# Nanobody design against a fatty acid kinase subunit A-like protein

The target is a fatty acid kinase subunit A-like middle domain-containing protein from unclassified Candidatus Omnitrophota.

Target sequence: MITKYALEFILHSKDSSPEIIKNSLAEFGNGLVVSLDSTQKENCNYRVSMITEDPTLVFDLCSQLGRIRSVKVQEAVV

Starting nanobody, numbered sequentially along the chain: QVQLVESGGGSVQAGGSLRLSCAASGTIDDILIMGWFRQAPGKEREGVAALFTLFGATYYADSVKGRFTVSLDNAKNTVYLQMNSLKPEDTALYYCAAAESLPNFKLRAEDYDYWGQGTQVTVSA

Folding the sequences together gives this model.
Amino acid sequence: MITKYALEFILHSKDSSPEIIKNSLAEFGNGLVVSLDSTQKENCNYRVSMITEDPTLVFDLCSQLGRIRSVKVQEAVV
Amino acid sequence: QVQLVESGGGSVQAGGSLRLSCAASGTIDDILIMGWFRQAPGKEREGVAALFTLFGATYYADSVKGRFTVSLDNAKNTVYLQMNSLKPEDTALYYCAAAESLPNFKLRAEDYDYWGQGTQVTVSA
């Protein structure tokens, strides 16, 4: 039995981009979406959502890119 | 506003054990990491152990790996630090801290938002 988690969070990173974030997470989950936070312009906040089997690994990787906040996690039904 | 209250400090001989507690209250739903820090007289405050509250991942300073264990009781919103095989070098004022963001380095004091008053641990030779 494999538990999957739906994650959504804000990543604040000055030295990143949606492409860098996507490349860092691509092999650790599915349904990966990365966009600039809706508030705008050069605040360097990225909204990230994905499905993963290992949320701790995802958060550890993303914390190397910046600070994580506003985390939402739901256990996904298979 | 988050309030952190430490307890469990005291004096013990080298080789002994102590268990510290940190009870969290207030607006704690957004806390992502809780940690223990310590400061010996004349030294900089250093990170000891930290715990990611959502999934229980733990992080330890090299100097305490294998001897200290951090854990969380979600029902009581309390983080514990079990300190075994204590050494005189562990003597310090121990602080509980918490943050609403998960930083890259889990044991940097500057990244923590809330702090307790500290509890003294003294280890005699």

All structures and binding outcomes described here are computer predictions, not measurements.

## 1. Candidate 1: L102I and P103F

With L102I and P103F in the binder's CDR3, the modelled interface improves greatly. Ile102 keeps leucine's backbone hydrogen bond and packing with target Ile68, and also reaches target Phe59. Phe103 lies against target Arg67, which proline only grazed. Better nonpolar coverage probably outweighs the loss of binder Lys106's hydrogen bond to target Ser63 and binder Asp111's packing on Arg67, although neither edit can be credited alone. This candidate becomes the current lead.

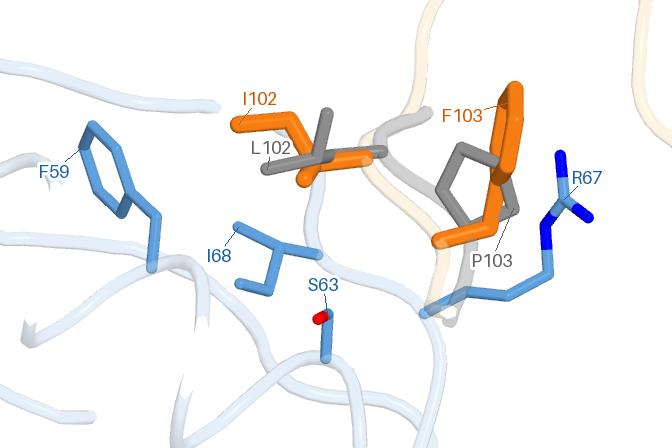
L102I and P103F near target Phe59, Ser63, Arg67 and Ile68, with old side chains gray, new ones orange and target residues blue. The close-ups each come from a single predicted structure, whose polar contacts are dashed; the text goes by what most predictions agree on, which may be fewer bonds.

## 2. Candidate 2: L32A and F55W

Combining L32A in CDR1 with F55W in CDR2 is predicted to impair binding severely, and no reliable binding mode emerges. In the current lead, Leu32 touches target Val71, while Phe55 rests on target Tyr5, Pro55, Phe59 and Val73. Alanine may leave a gap, or tryptophan may overfill the hydrophobic patch. Both edits are discarded.

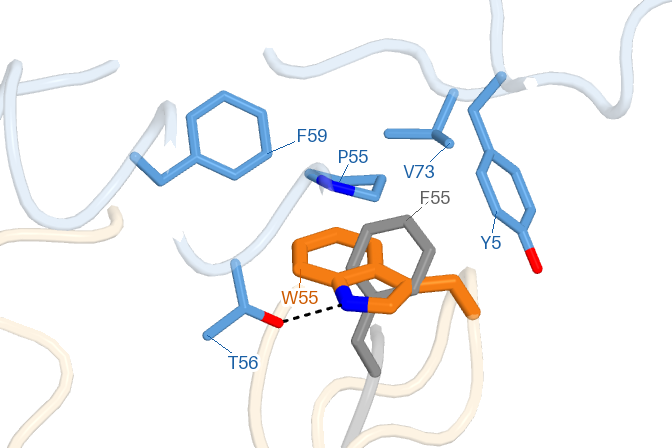
F55W beside target Tyr5, Pro55, Phe59 and Val73.

## 3. Candidate 3: F103L and N104S

The CDR3 edits F103L and N104S are predicted to be strongly deleterious, leaving the nanobody's placement uncertain. The current lead sets Phe103 against target Arg67, and Asn104 against Ser63 and Gln64 of the target helix. Shrinking both neighbours may remove too much support from the loop, and neither edit is kept.

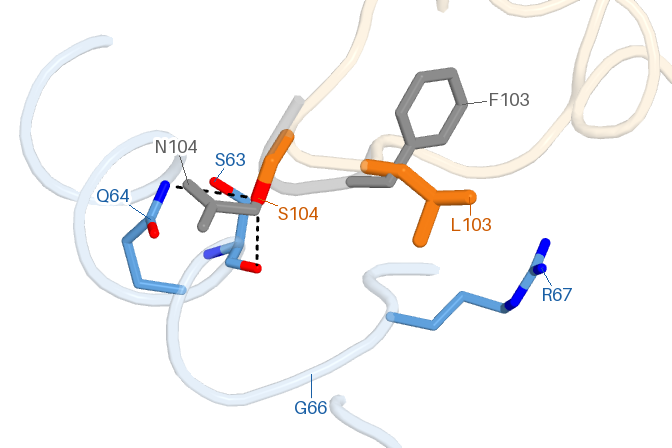
F103L and N104S near target Ser63, Gln64, Gly66 and Arg67.

## 4. Candidate 4: S101V

The modelled interface deteriorates sharply with S101V in CDR3. Serine hydrogen-bonds to target Arg67, whereas valine only packs against it, and binder Asp111 also loses its backbone hydrogen bond to that arginine. This suggests that a small polar side chain suits the site better than a branched hydrophobic one. Ser101 stays.

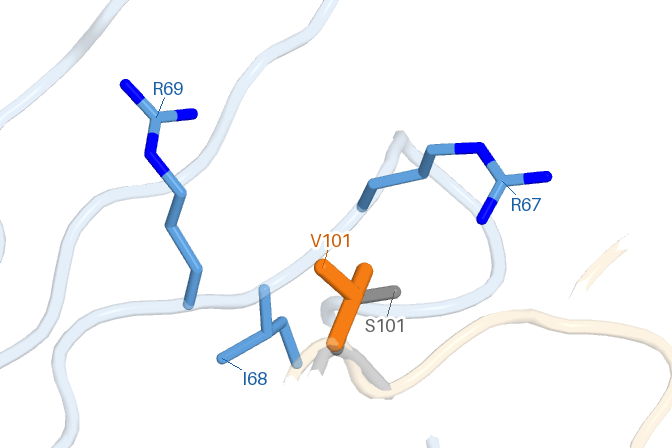
S101V beside target Arg67, Ile68 and Arg69.

## 5. Candidate 5: F52L and F103Y

Together, F52L in CDR2 and F103Y in CDR3 are predicted to be neutral. Phe52 packs on target Thr56 in the current lead, while Leu52 only brushes target Phe59; Tyr103 still covers target Arg67. Binder Leu32, Leu54 and Asn104 gain contacts with target Arg69, Phe59 and Ser63, respectively, but binder Ile102 leaves Phe59, Lys106 loses its salt bridge to target Asp60, and Asp111 its backbone hydrogen bond to Arg67. These shifts may cancel, and the current lead stands.

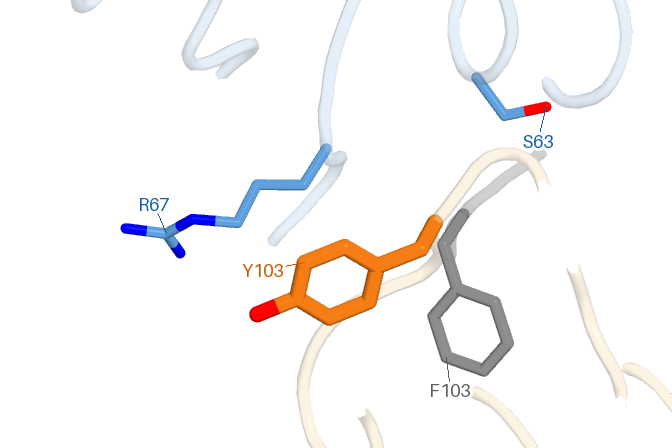
F103Y near target Ser63 and Arg67.

## 6. Candidate 6: F103Y

On its own, F103Y is predicted to impair binding. Tyrosine keeps the contact with target Arg67 and extends to Gly66, and binder Asn104 and Lys106 gain hydrogen bonds to target Ser63. However, Asn104 stops packing on Ser63, and binder Ile102 no longer packs on target Phe59 or Ile68. Accommodating the hydroxyl may shift the loop at the expense of hydrophobic fit, so Phe103 is retained.

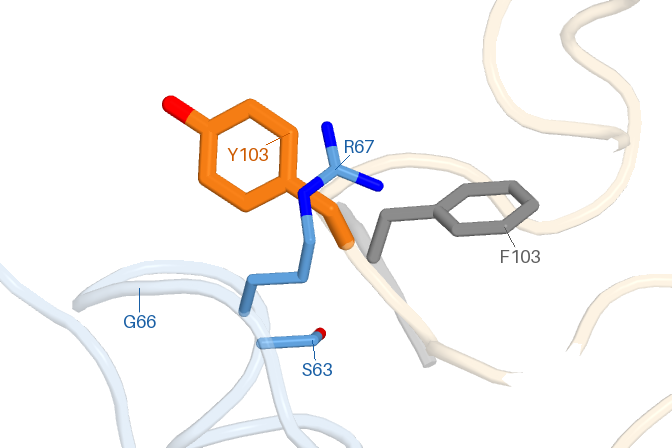
F103Y alongside target Ser63, Gly66 and Arg67.

## 7. Candidate 7: N104G

The CDR3 edit N104G is predicted to be deleterious. Glycine makes a backbone hydrogen bond with target Ser63 but gives up asparagine's packing on Ser63 and Gln64, and binder Asp111 loses its backbone hydrogen bond to target Arg67. The new bond apparently cannot replace a side chain resting on the helix. The edit is dropped.

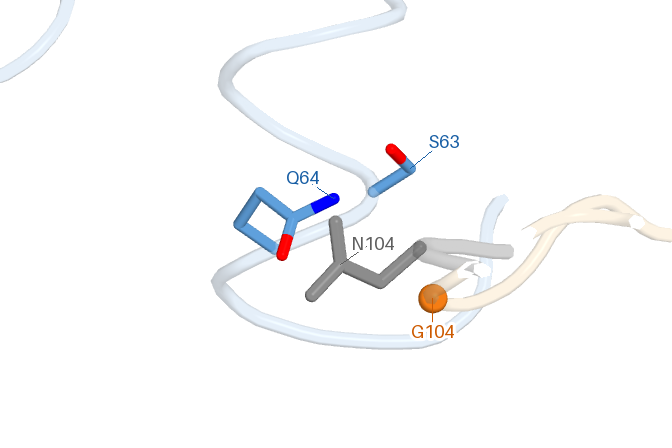
N104G next to target Ser63 and Gln64.

## 8. Candidate 8: F103L and D111N

With F103L and D111N, both in CDR3, the modelled interface deteriorates. Leu103 still packs on target Arg67, but uncharged Asn111 has no stable contact in place of aspartate's salt bridge and backbone hydrogen bond to it. Binder Lys106 regains its hydrogen bond to target Ser63. Losing the charge pair is a plausible cause, though losing the aromatic ring may contribute. Neither edit is adopted.

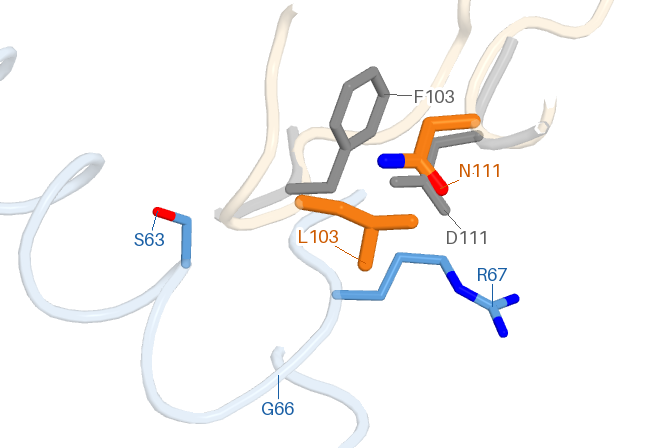
F103L and D111N near target Ser63, Gly66 and Arg67.

## 9. Candidate 9: N104S

N104S alone is predicted to impair binding, though less severely than when paired with F103L. Serine touches target Ser63 but falls short of Gln64. As with glycine, insufficient reach along the helix seems to be the problem, and Asn104 remains.

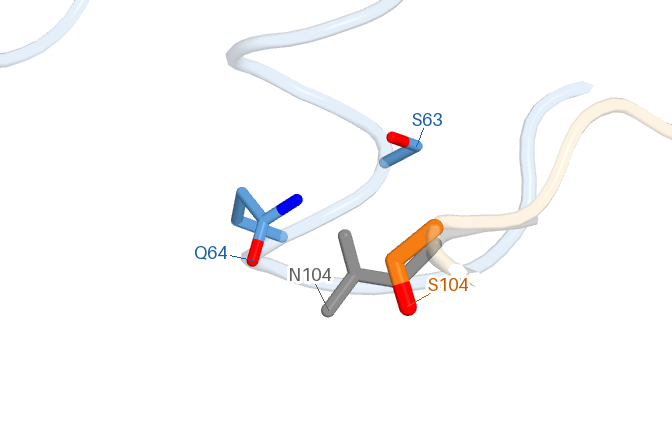
N104S beside target Ser63 and Gln64.

## 10. Candidate 10: F55V and D111E

F55V in CDR2 and D111E in CDR3 are jointly predicted to be beneficial. Valine keeps the packing on target Pro55 and Phe59 while giving up Tyr5 and Val73, and glutamate preserves the salt bridge and backbone hydrogen bond to target Arg67. Binder Ala57 now meets target Thr56, and binder Lys106 hydrogen-bonds to target Ser63. The smaller valine may let CDR2 settle against the helix, or the longer acid may reach Arg67 more comfortably. Both edits enter the current lead.

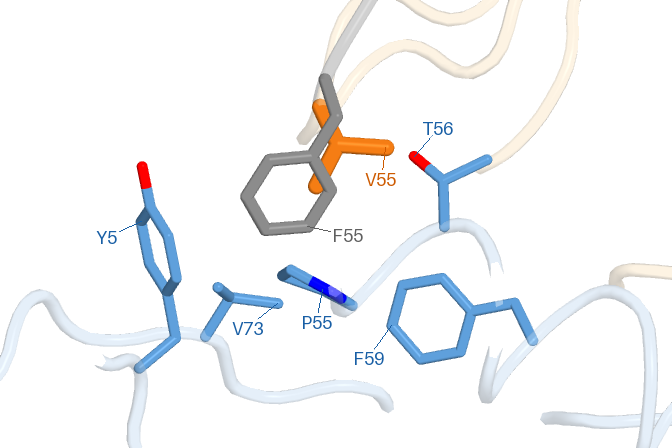
F55V near target Tyr5, Pro55, Thr56, Phe59 and Val73.

## 11. Candidate 11: L32M

Introducing L32M in CDR1 is predicted to be deleterious. Leucine spans target Arg69 and Val71 in the current lead, but methionine contacts only Val71. A branched side chain may fill this spot better than a flexible, linear one, and Leu32 is kept.

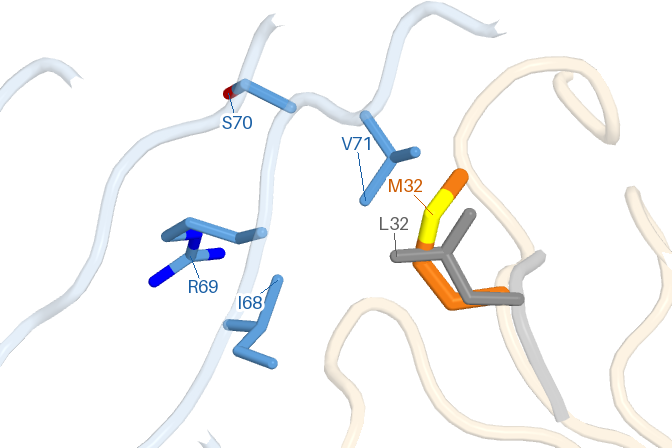
L32M alongside target Ile68, Arg69, Ser70 and Val71.

## 12. Candidate 12: V55D and K106R

When V55D in CDR2 accompanies K106R in CDR3, the modelled interface deteriorates drastically, with no dependable placement of the binder. Val55 had packed on target Pro55 and Phe59, a setting where burying a carboxylate should be costly. Lys106 had formed a salt bridge with target Asp60 and a hydrogen bond with Ser63; arginine keeps the charge but alters the geometry. Aspartate is the likelier cause on chemical grounds, but both edits are discarded.

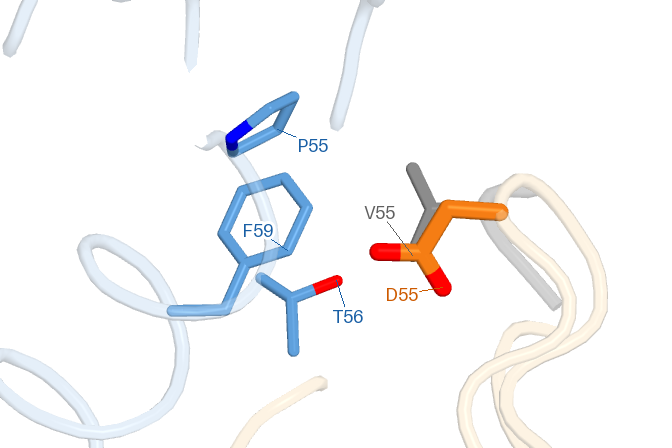
V55D near target Pro55, Thr56 and Phe59, with the variant overlaid on the current lead's pose.

## 13. Candidate 13: S101T and I102S

The CDR3 pair S101T and I102S is predicted to impair binding profoundly, and again no trustworthy complex results. Threonine retains a hydroxyl but adds a branch where Ser101 hydrogen-bonds to target Arg67. Serine at 102 removes the hydrophobic bulk that lay on target Phe59 and Ile68. Either change could unseat the loop, so the current lead is unchanged.

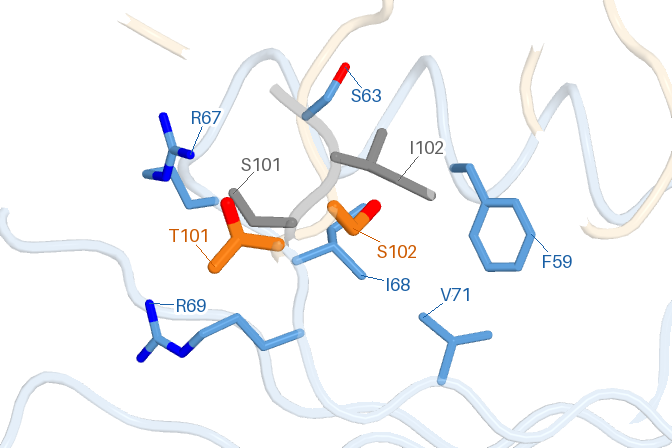
S101T and I102S near target Phe59, Arg67, Ile68 and Arg69, with the variant superimposed on the current lead's pose.

## 14. Candidate 14: S101W and N104L

S101W with N104L, both in CDR3, is predicted to be deleterious. Tryptophan packs on target Arg67 and Arg69 but lacks serine's hydrogen bond, while Leu104 keeps contact with target Ser63 and Gln64. Binder Phe103 loses its packing on Arg67, Glu111 its backbone hydrogen bond to Arg67, and Lys106 its hydrogen bond to Ser63. The large ring may disturb the arrangement around the arginine, although leucine's share is unknown. Neither edit is kept.

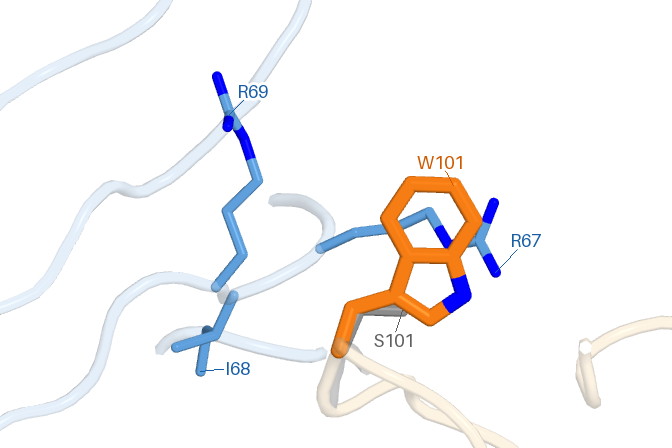
S101W beside target Arg67, Ile68 and Arg69.

## 15. Candidate 15: N104K

The modelled interface is essentially unchanged by N104K. Lysine leaves target Ser63 but still packs on Gln64, the contact that glycine and serine lacked. Binder Glu111 loses its backbone hydrogen bond to target Arg67 without evident cost, so that bond may be dispensable. The current lead keeps Asn104.

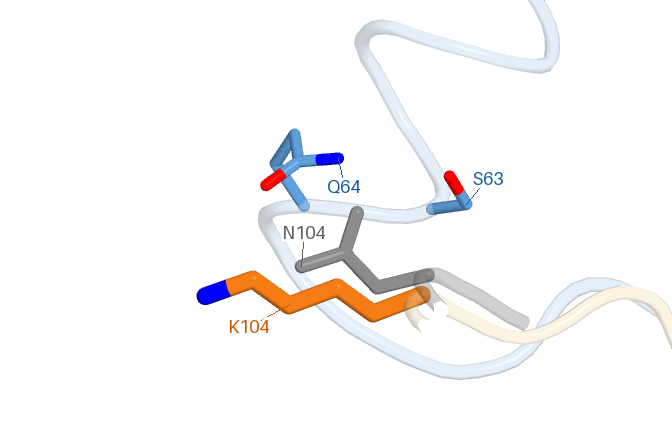
N104K next to target Ser63 and Gln64.

## 16. Candidate 16: F52L

F52L in CDR2, now without F103Y, is predicted to improve binding. Both side chains pack on target Phe59, so the contacts do not explain the gain. The neutral result of candidate 5 may have concealed a benefit offset by Tyr103, though the binder has changed since then. Leu52 joins the current lead.

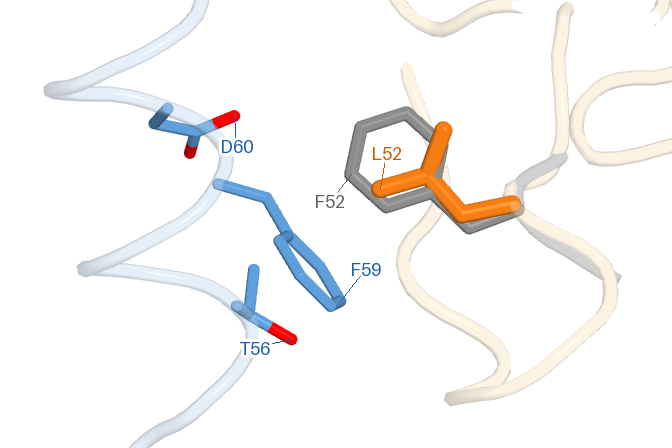
F52L near target Thr56, Phe59 and Asp60.

## 17. Candidate 17: Y59D and N104Y

Pairing Y59D in CDR2 with N104Y in CDR3 is predicted to be neutral. Asp59 makes no lasting contact where tyrosine packed on and hydrogen-bonded to target Asp60, while Tyr104 keeps the packing on target Ser63 and Gln64. Binder Lys106 loses its bonds to Asp60 and Ser63, and binder Val55 leaves target Pro55. Either these contacts matter little or Tyr104 compensates for them. The edits are not carried forward.

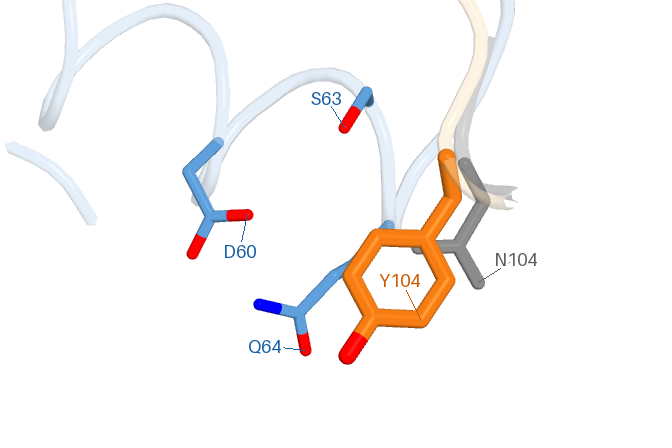
N104Y alongside target Asp60, Ser63 and Gln64.

## 18. Candidate 18: N104D

N104D is predicted to leave binding much the same. Aspartate, close to asparagine in shape, packs on target Ser63 and Gln64 just as it did. Since lysine is also tolerated, reach seems to matter more than charge here. The current lead stands.

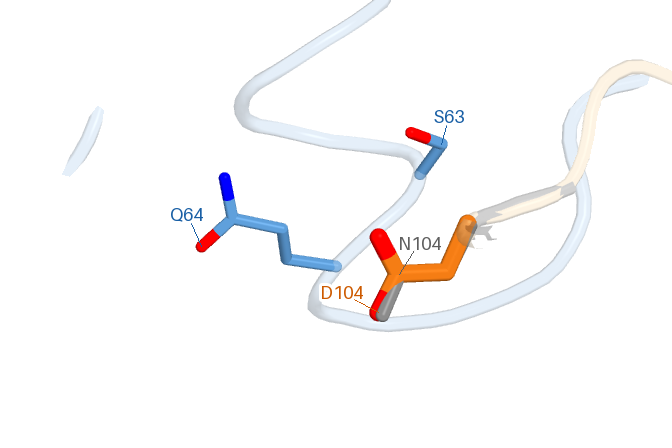
N104D beside target Ser63 and Gln64.

## 19. The resulting design and the target's preferences

The best design is candidate 16, which carries F52L, F55V, L102I, P103F and D111E. Its interface is modelled with confidence, and its predicted binding is far better than that of the starting nanobody.

Final sequence: QVQLVESGGGSVQAGGSLRLSCAASGTIDDILIMGWFRQAPGKEREGVAALLTLVGATYYADSVKGRFTVSLDNAKNTVYLQMNSLKPEDTALYYCAAAESIFNFKLRAEEYDYWGQGTQVTVSA

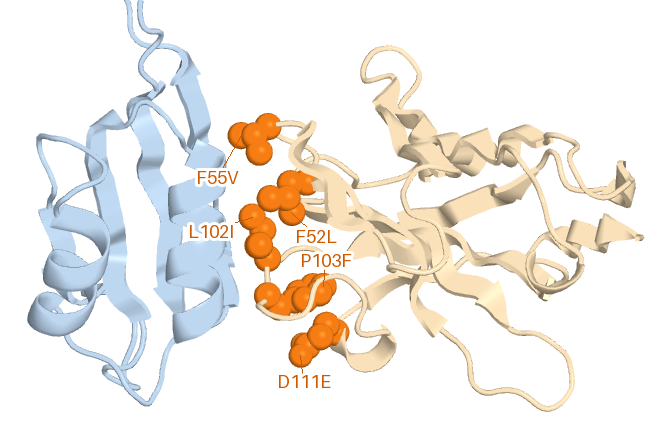
The whole final complex, with the target pale blue, the binder pale orange and side chains that differ from the start as orange spheres.

The predictions favor moderately sized aliphatic side chains around the target's hydrophobic surface. Binder Leu52, Val55 and Ile102 converge on target Phe59, and Ile102 also joins the target strand at Ile68 through packing and a backbone hydrogen bond. Binder Leu32 and Leu54 cover target Val71, with leucine preferred over methionine at 32.

Around target Arg67, the favored arrangement is serine at binder position 101, phenylalanine at 103 and an acid at 111. Position 104 tolerates varied chemistry but appears to need enough length to reach target Gln64. Binder Tyr59 and Lys106 engage target Asp60, although their necessity is less certain.

The predictions most clearly disfavor valine at 101, tyrosine at 103, and glycine or serine at 104. Tryptophan or aspartate at 55, serine at 102 and a neutral residue at 111 also look risky, but that evidence comes only from paired edits.